# Side-chain swaps in a minibinder against a phage head-tail joining protein

The target, a phage head-tail joining protein from Eubacteriales: MRKMNQRIIISKYIGEVQNDNGFDEPTWDDEYYSCWSAFKQVSGKEFISAKANNSENIVTFTVRYCNKTKVLLEVGETKKYKVIYKNNDYDILFCSDYNNLHQWIDIKAEVKV

The starting 65-residue minibinder: SQRQQLDQELMSLYQQHYEAAYELYELNKKPDRKSPAGRRKRRRIKAKIARLNAKIDAVEEKLQQ

Computed backbone of the complex, before any changes:
């Protein structure tokens, strides 16, 4: 069983502001929710499958199901969030509530370069 | 510091919650899950999960202050 020993921030999109060059830049609430998670990186076998889908760096963050995280399961809401882990931003690809147990949420994410 | 102690407590509570939730998931797959003994085991672990969720929420609220 994986360990719940990886600290993450779930950040919420606030809106956009124009930068000095006239381009819109997203702004994020990095204090939306901070929690402990279990971490899994794509294995060699899963890497081959992910490569067919052009997703080489997929990871899973497993977090507790709660009022702050259940929003990730709502259609249209998932894209308003990202994960910050070890100073890297991760784009959320999709989230699942395993068998609708309402116990934990698997966040499938990819590091943003 | 108090925040570091609360954060360490929180990590421990998260691990206990994850293990308890996994135990319930395994119990839900057993053939005897609806027997009197199976129902007692599932009820006990559900109560543990509820207590852990309440403790986690309380500690997280303290950390927000």
């Amino acid at each position: 069983m994986r360990k719940m020993n990886q600290r993450i921030i779930i950040s919420k999109y606030i809106g956009e502001v124009q930068n000095d060059n006239g381009f819109d830049e997203p702004t994020w609430d990095d204090e939306y929710y901070s929690c402990w998670s279990a971490f899994k990186q794509v294995s060699g076998k899963e890497f081959i499958s992910a490569k067919a889908n052009n997703s080489e760096n997929i990871v899973t963050f497993t977090v507790r199901y709660c009022n702050k995280t259940k929003v990730l399961l709502e259609v249209g809401e998932t894209k308003k969030y990202k994960v910050i882990y070890k100073n890297n931003d991760y784009d959320i690809l999709f989230c699942s509530d395993y068998n609708n147990l309402h116990q934990w949420i698997d966040i499938k994410a990819e590091v943003k370069v | 510091s108090q925040r570091q102690q609360l954060d360490q407590e929180l990590m421990s509570l998260y691990q206990q919650h994850y293990e308890a939730a996994y135990e319930l998931y395994e119990l839900n797959k057993k053939p005897d899950r609806k027997s009197p003994a199976g129902r007692r085991k599932r009820r006990r672990i559900k109560a543990k999960i509820a207590r852990l969720n309440a403790k986690i929420d309380a500690v997280e609220e303290k950390l927000q202050q």

The binder's first helix runs across the target's Trp36, its N-terminal residues and a patch spanning Tyr98 to Trp104. The second helix meets target Tyr33 and Arg64.

All structures and outcomes here come from computation, not measurement. Each mutant is made from, and compared with, the best design so far, called the template.

## The first helix and target Trp36

What does p.Met11Lys do?

Result: It is predicted to be tolerated, and the template stays. Lysine lies against target Asn5 and Trp36 as methionine does, probably using the hydrocarbon part of its flexible chain.

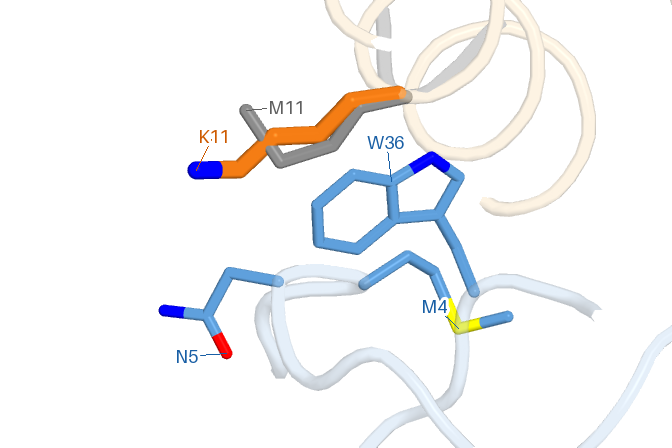
The p.Met11Lys swap, old side chain gray and new orange, beside target Met4, Asn5 and Trp36 in blue. Throughout, dashed lines are the polar contacts of just the one model drawn; the description keeps to bonds found in a majority of the models.

How does p.Asp7Ile + p.Tyr18Trp + p.Ile56Gln fare?

Result: This is a far poorer predicted binder. In the template, Asp7 hydrogen-bonds through backbone to target Trp36, Tyr18 nestles between the target's N-terminus and Trp104, and Ile56 touches target Arg64. The mutant cannot be placed reliably, leaving the cause open.

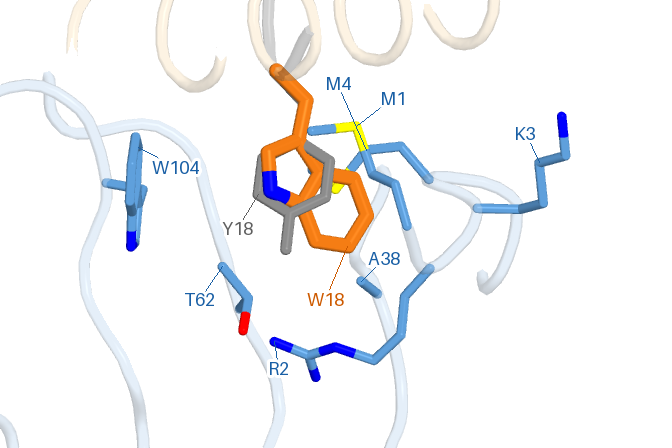
The p.Tyr18Trp swap, overlaid on the template's pose, near target Met4 and Trp104.

What about p.Met11Trp + p.Tyr14Phe + p.Tyr25Gln?

Result: The trio is computed to be unfavorable. Trp11 adds contact with target Met4, but Phe14 loses target Met4, Arg64 and the hydrogen bond to Tyr33, while Gln25 loses target Leu101. Thinner packing may explain the decline.

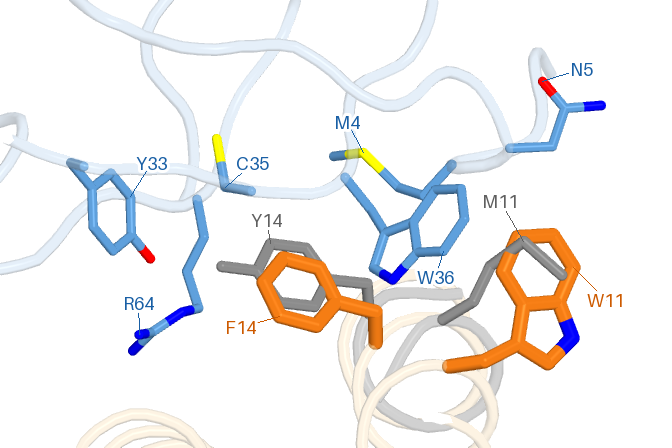
The p.Met11Trp + p.Tyr14Phe swaps beside target Met4, Tyr33 and Trp36.

Does p.Leu10Val matter?

Result: Predicted binding is about unchanged, and the swap is not kept. Valine still reaches target Trp36, suggesting that leucine's extra length is dispensable.

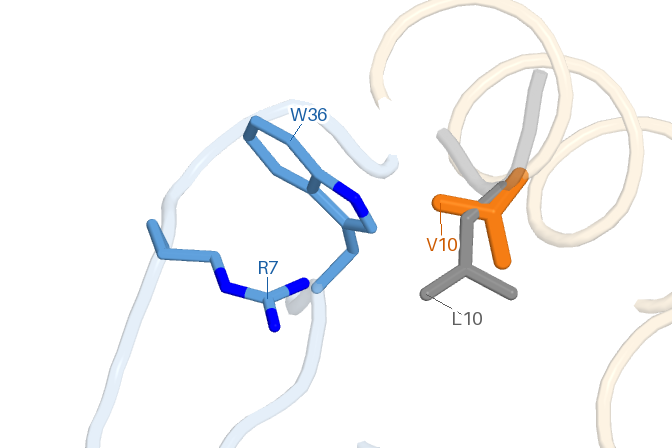
The p.Leu10Val swap beside target Arg7 and Trp36.

What follows from p.Leu10Phe + p.Gln15Trp?

Result: The pair is predicted to impair binding severely. Bulky rings replace the leucine on target Trp36 and the glutamine that hydrogen-bonds to target Met4's backbone. Crowding is plausible, but no trustworthy complex emerges to show it.

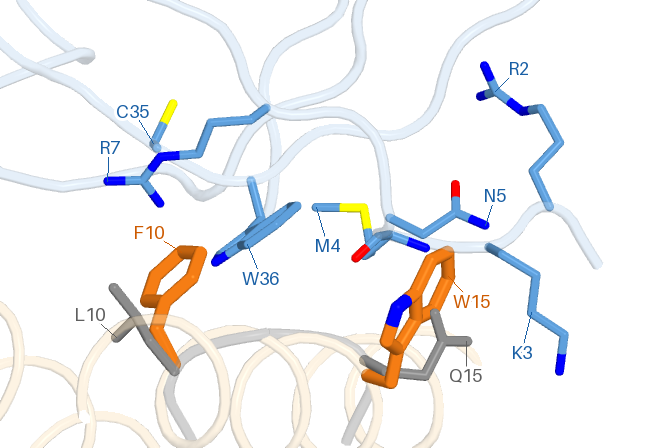
The p.Leu10Phe + p.Gln15Trp swaps, overlaid on the template's pose, near target Met4 and Trp36.

## The second helix and target Arg64

How does p.Asn53His + p.Glu60Gly compare?

Result: A much weaker binder is expected. Template Asn53 hydrogen-bonds to target Arg64, while Glu60 forms a salt bridge with it and a hydrogen bond with target Tyr33. Glycine removes that charge and may loosen the helix, though the mutant's placement is uncertain and histidine could share the blame.

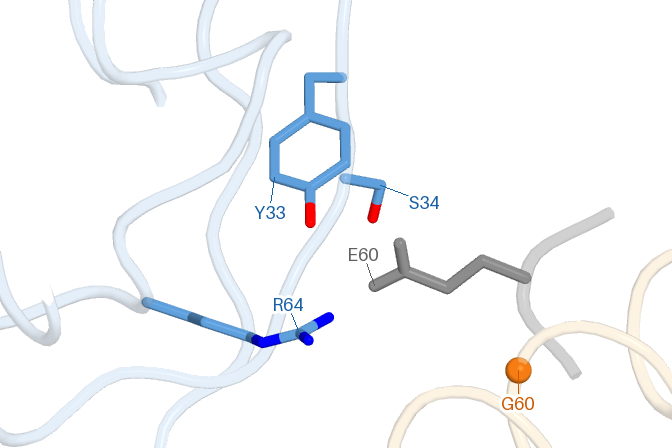
The p.Glu60Gly swap beside target Tyr33 and Arg64.

## Along the first helix's binding face

What does p.Leu10Ser + p.Met11Lys + p.Ala21Ser do?

Result: It is predicted to improve binding and becomes the template. Ser10 trades packing for a hydrogen bond with target Trp36, Ser21 adds a backbone hydrogen bond to target Gln103, and Lys11 keeps methionine's partners. Binder Glu60 also gains a salt bridge with target Arg7. These polar links may outweigh contacts lost at binder Tyr18 and Ile49.

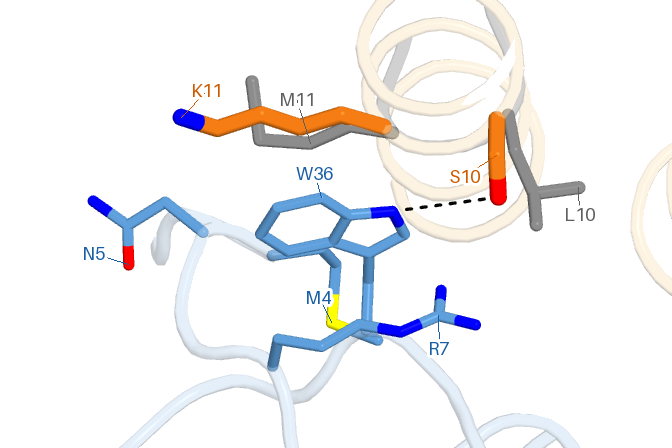
The p.Leu10Ser + p.Met11Lys swaps beside target Asn5 and Trp36.

And p.Asp7Tyr + p.Ser10Arg + p.Tyr14Phe?

Result: This is predicted to be very damaging. The hydroxyls that bond to target Trp36 and Tyr33 disappear, and the new arginine might repel target Arg7. Without a dependable model of the complex, that remains conjecture.

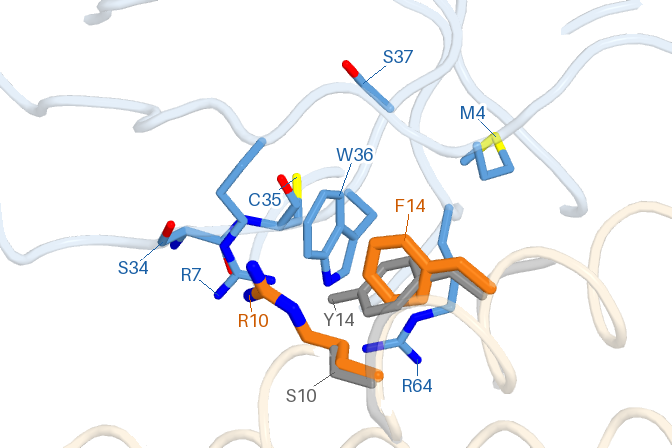
The p.Ser10Arg + p.Tyr14Phe swaps, overlaid on the template's pose, near target Arg7 and Trp36.

What happens with p.Tyr14Leu + p.Gln15Met + p.Tyr22Phe?

Result: The mutant is a far poorer predicted binder. Leu14 loses target Cys35 and Tyr33, Met15 cannot reproduce glutamine's hydrogen bonds to the backbone of target Arg2 and Met4, and Phe22 leaves target Met1. Hydrophobicity alone seems insufficient here.

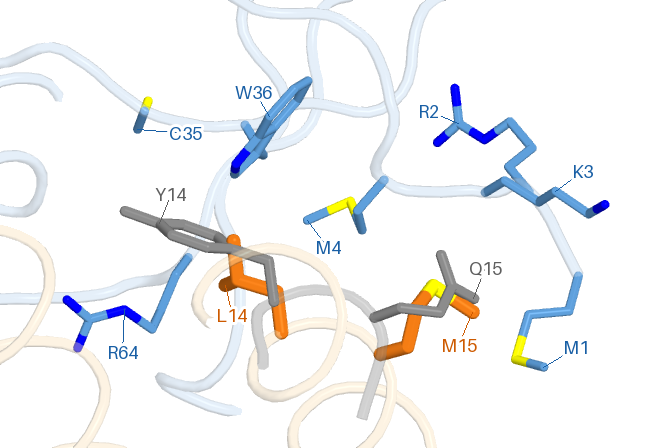
The p.Tyr14Leu + p.Gln15Met swaps beside target Arg2, Met4 and Cys35.

How does p.Lys11Tyr + p.His17Tyr fare?

Result: It is expected to be a weaker binder. Tyr11 keeps lysine's partners and Tyr17 gains a hydrogen bond to target Gln103's backbone. However, binder Gln15 lets go of target Arg2 and Lys3, perhaps offsetting the gain.

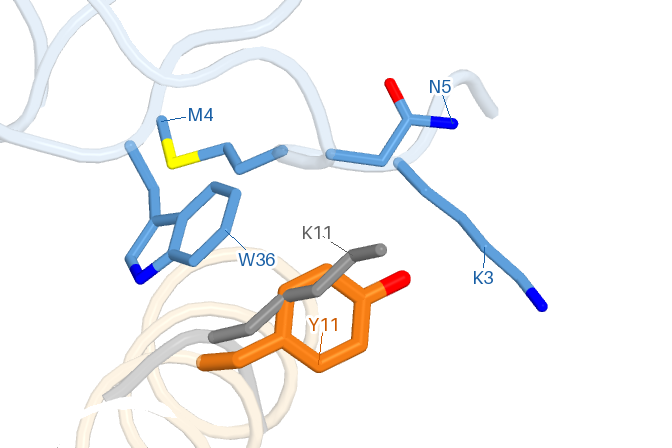
The p.Lys11Tyr swap beside target Asn5 and Trp36.

What about p.Lys11Trp alone?

Result: It is computed to be strongly unfavorable. Tryptophan still rests on target Asn5 and Trp36, but Gln15 again loses target Arg2 and Lys3, and Tyr25 its hydrogen bond to target Tyr98. A large ring here may disturb how the whole helix sits.

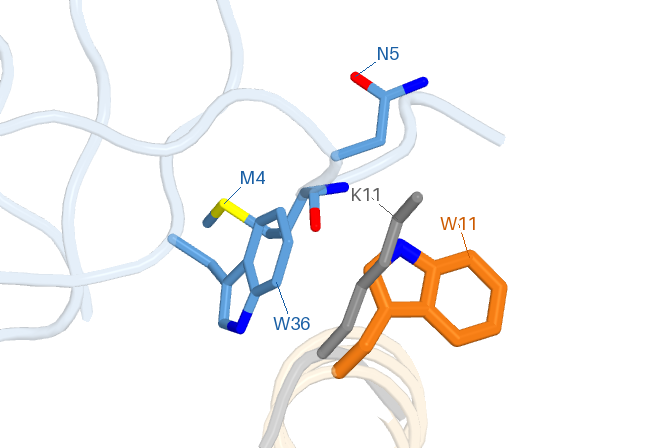
The p.Lys11Trp swap beside target Met4, Asn5 and Trp36.

What follows from p.Tyr18Glu + p.Tyr25Leu?

Result: The pair is predicted to impair binding. Of target Met1, Arg2 and Met4, Glu18 retains only Met1, while Leu25 exchanges target Tyr98 for Trp104. Binder Lys11 and Tyr14 lose contacts too, suggesting that one or both removed rings help seat the helix.

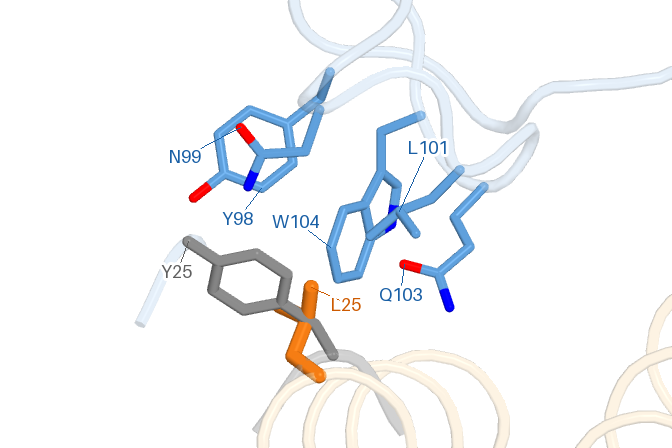
The p.Tyr25Leu swap beside target Tyr98, Leu101 and Trp104.

How does p.Tyr14Phe + p.Tyr18Phe compare?

Result: This is a better predicted binder and the new template. Phe14 gives up the hydrogen bond to target Tyr33 but keeps its packing, and Phe18 adds target Thr62 and Trp104. On this largely nonpolar surface, the rings appear to matter more than the hydroxyls. The earlier setbacks involving Phe14 may therefore reflect its companion swaps.

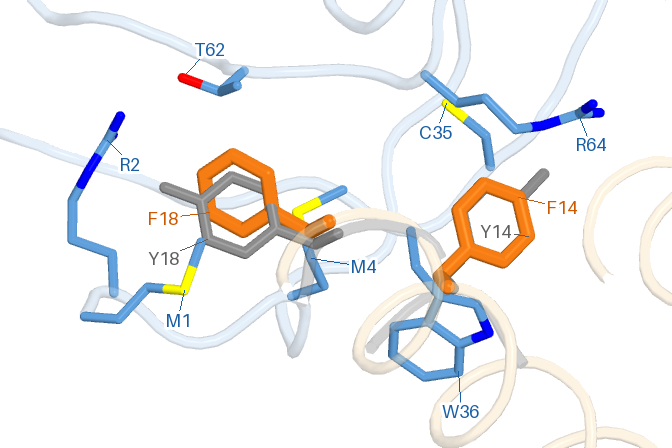
The p.Tyr14Phe + p.Tyr18Phe swaps beside target Met4, Trp36 and Thr62.

What does p.Ser21Met + p.Tyr25Asp + p.Glu60Gln do?

Result: It is predicted to be highly damaging. Met21 loses the hydrogen bond to target Gln103, and Asp25 bonds to target Tyr98 but abandons tyrosine's broad packing. On the second helix, neutral Gln60 exchanges the salt bridge with target Arg7 for a bond to target Ser34's backbone. Any of these could contribute.

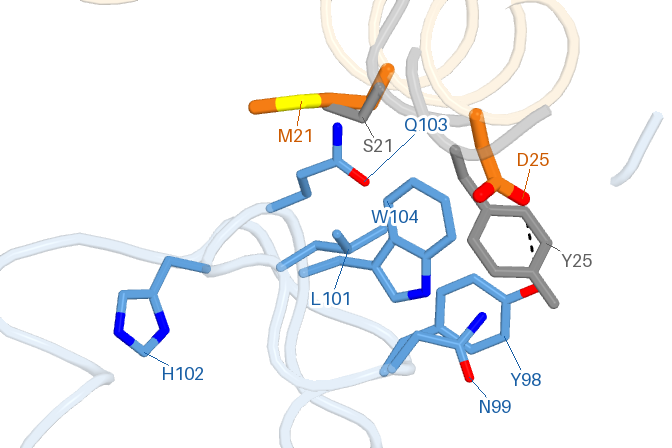
The p.Ser21Met + p.Tyr25Asp swaps beside target Tyr98 and Gln103.

And p.Phe14Asp + p.Gln15Leu + p.Leu24Tyr?

Result: The mutant is expected to be a much weaker binder. Asp14 keeps only target Trp36, Leu15 makes no lasting contact, and the binder shifts; position 24 merely grazes target Gln103 either way. Putting a charge against nonpolar surface and removing glutamine's hydrogen bond are both plausible costs.

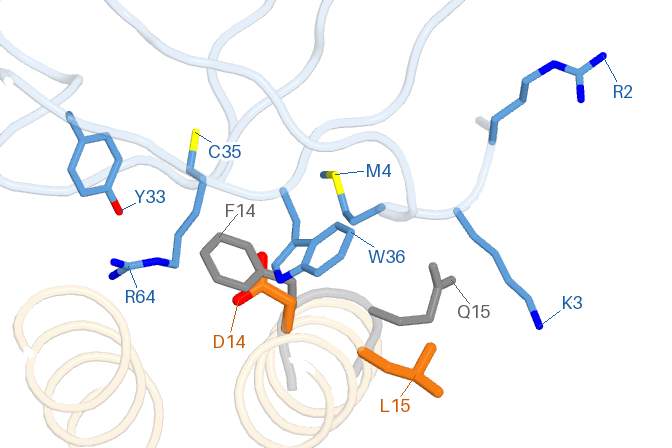
The p.Phe14Asp + p.Gln15Leu swaps beside target Met4, Cys35 and Trp36.

## The flanks at target Trp36 and Tyr98

What happens with p.Asp7Ala + p.Lys11His?

Result: The pair is computed to be very unfavorable. Position 7 still only brushes target Trp36, His11 adds a bond to target Met4's backbone, and binder Gln15 stops packing against that methionine. These small changes do not explain so large a drop.

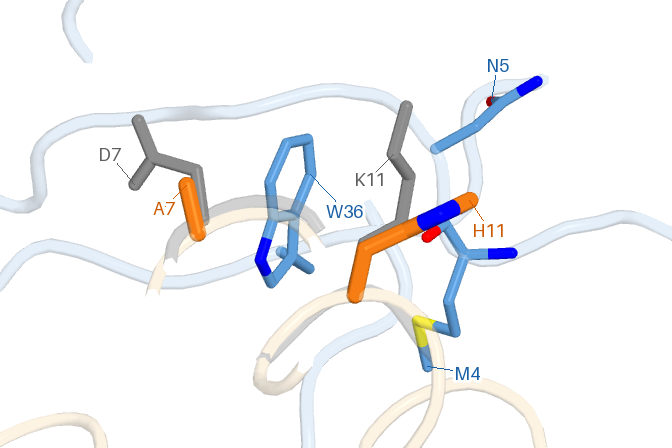
The p.Asp7Ala + p.Lys11His swaps beside target Met4 and Trp36.

Does p.Asp7Glu matter?

Result: It is predicted to be neutral, so the template stays. Either acid only skims target Trp36, and the extra length finds no new partner.

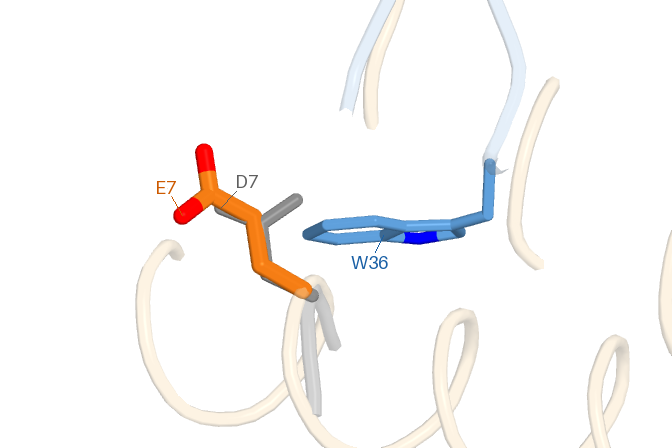
The p.Asp7Glu swap beside target Trp36.

What about p.Tyr22Glu?

Result: It is predicted to be advantageous and is kept. Where tyrosine leans on target Met1, glutamate hydrogen-bonds to target Tyr98 and Asn99. Binder Phe14 and His17 also gain contact with target Trp104. The carboxylate probably suits the hydrogen-bond donors of the target's loop.

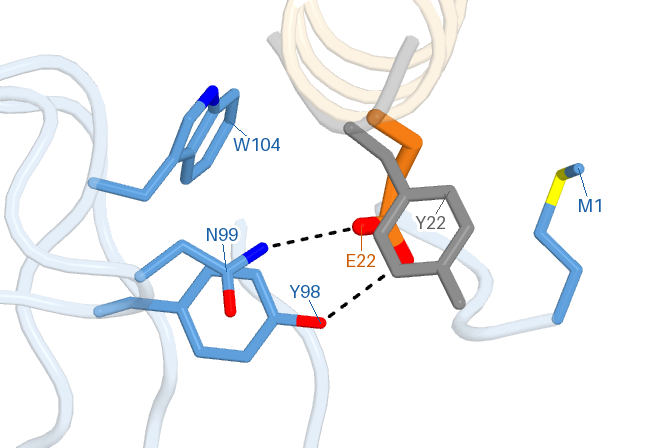
The p.Tyr22Glu swap beside target Met1, Tyr98 and Asn99.

## The whole interface

The best design overall: SQRQQLDQESKSLFQQHFEASEELYELNKKPDRKSPAGRRKRRRIKAKIARLNAKIDAVEEKLQQ

It carries p.Leu10Ser + p.Met11Lys + p.Tyr14Phe + p.Tyr18Phe + p.Ala21Ser + p.Tyr22Glu. It is a far better predicted binder than the start, with a confidently modelled interface.

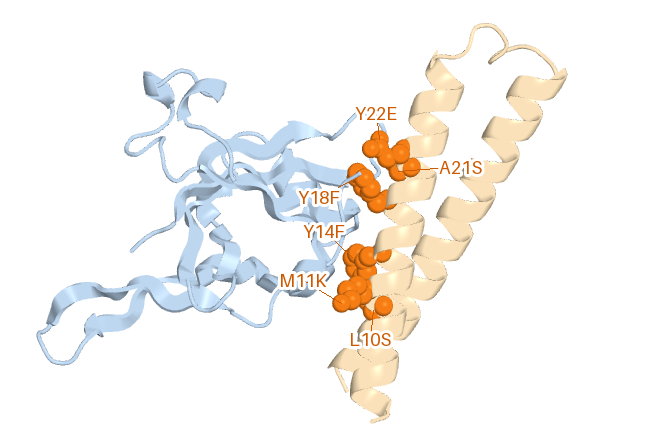
The final complex, target pale blue and binder pale orange, with changed side chains as orange spheres.

The predictions favor an aromatic center, with binder Phe14 and Phe18 covering target Met4, Trp36 and Trp104. Around it they favor polar partners: Gln15 for the target's N-terminal backbone, Glu22 for target Tyr98 and Asn99, and Asn53, Asp57 and Glu60 for target Arg64 and Arg7. Tyr25 remains against target Leu101, small serines suit positions 10 and 21, and position 11 accepts flexible lysine or methionine.

They disfavor rings at 11, hydrophobic replacements for Gln15, loss of the rings at 14, 18 or 25, and removal of Glu60's charge. Most of this rests on combined swaps, and Asp57 is never varied; only the benefit of Glu22 and the cost of Trp11 are isolated.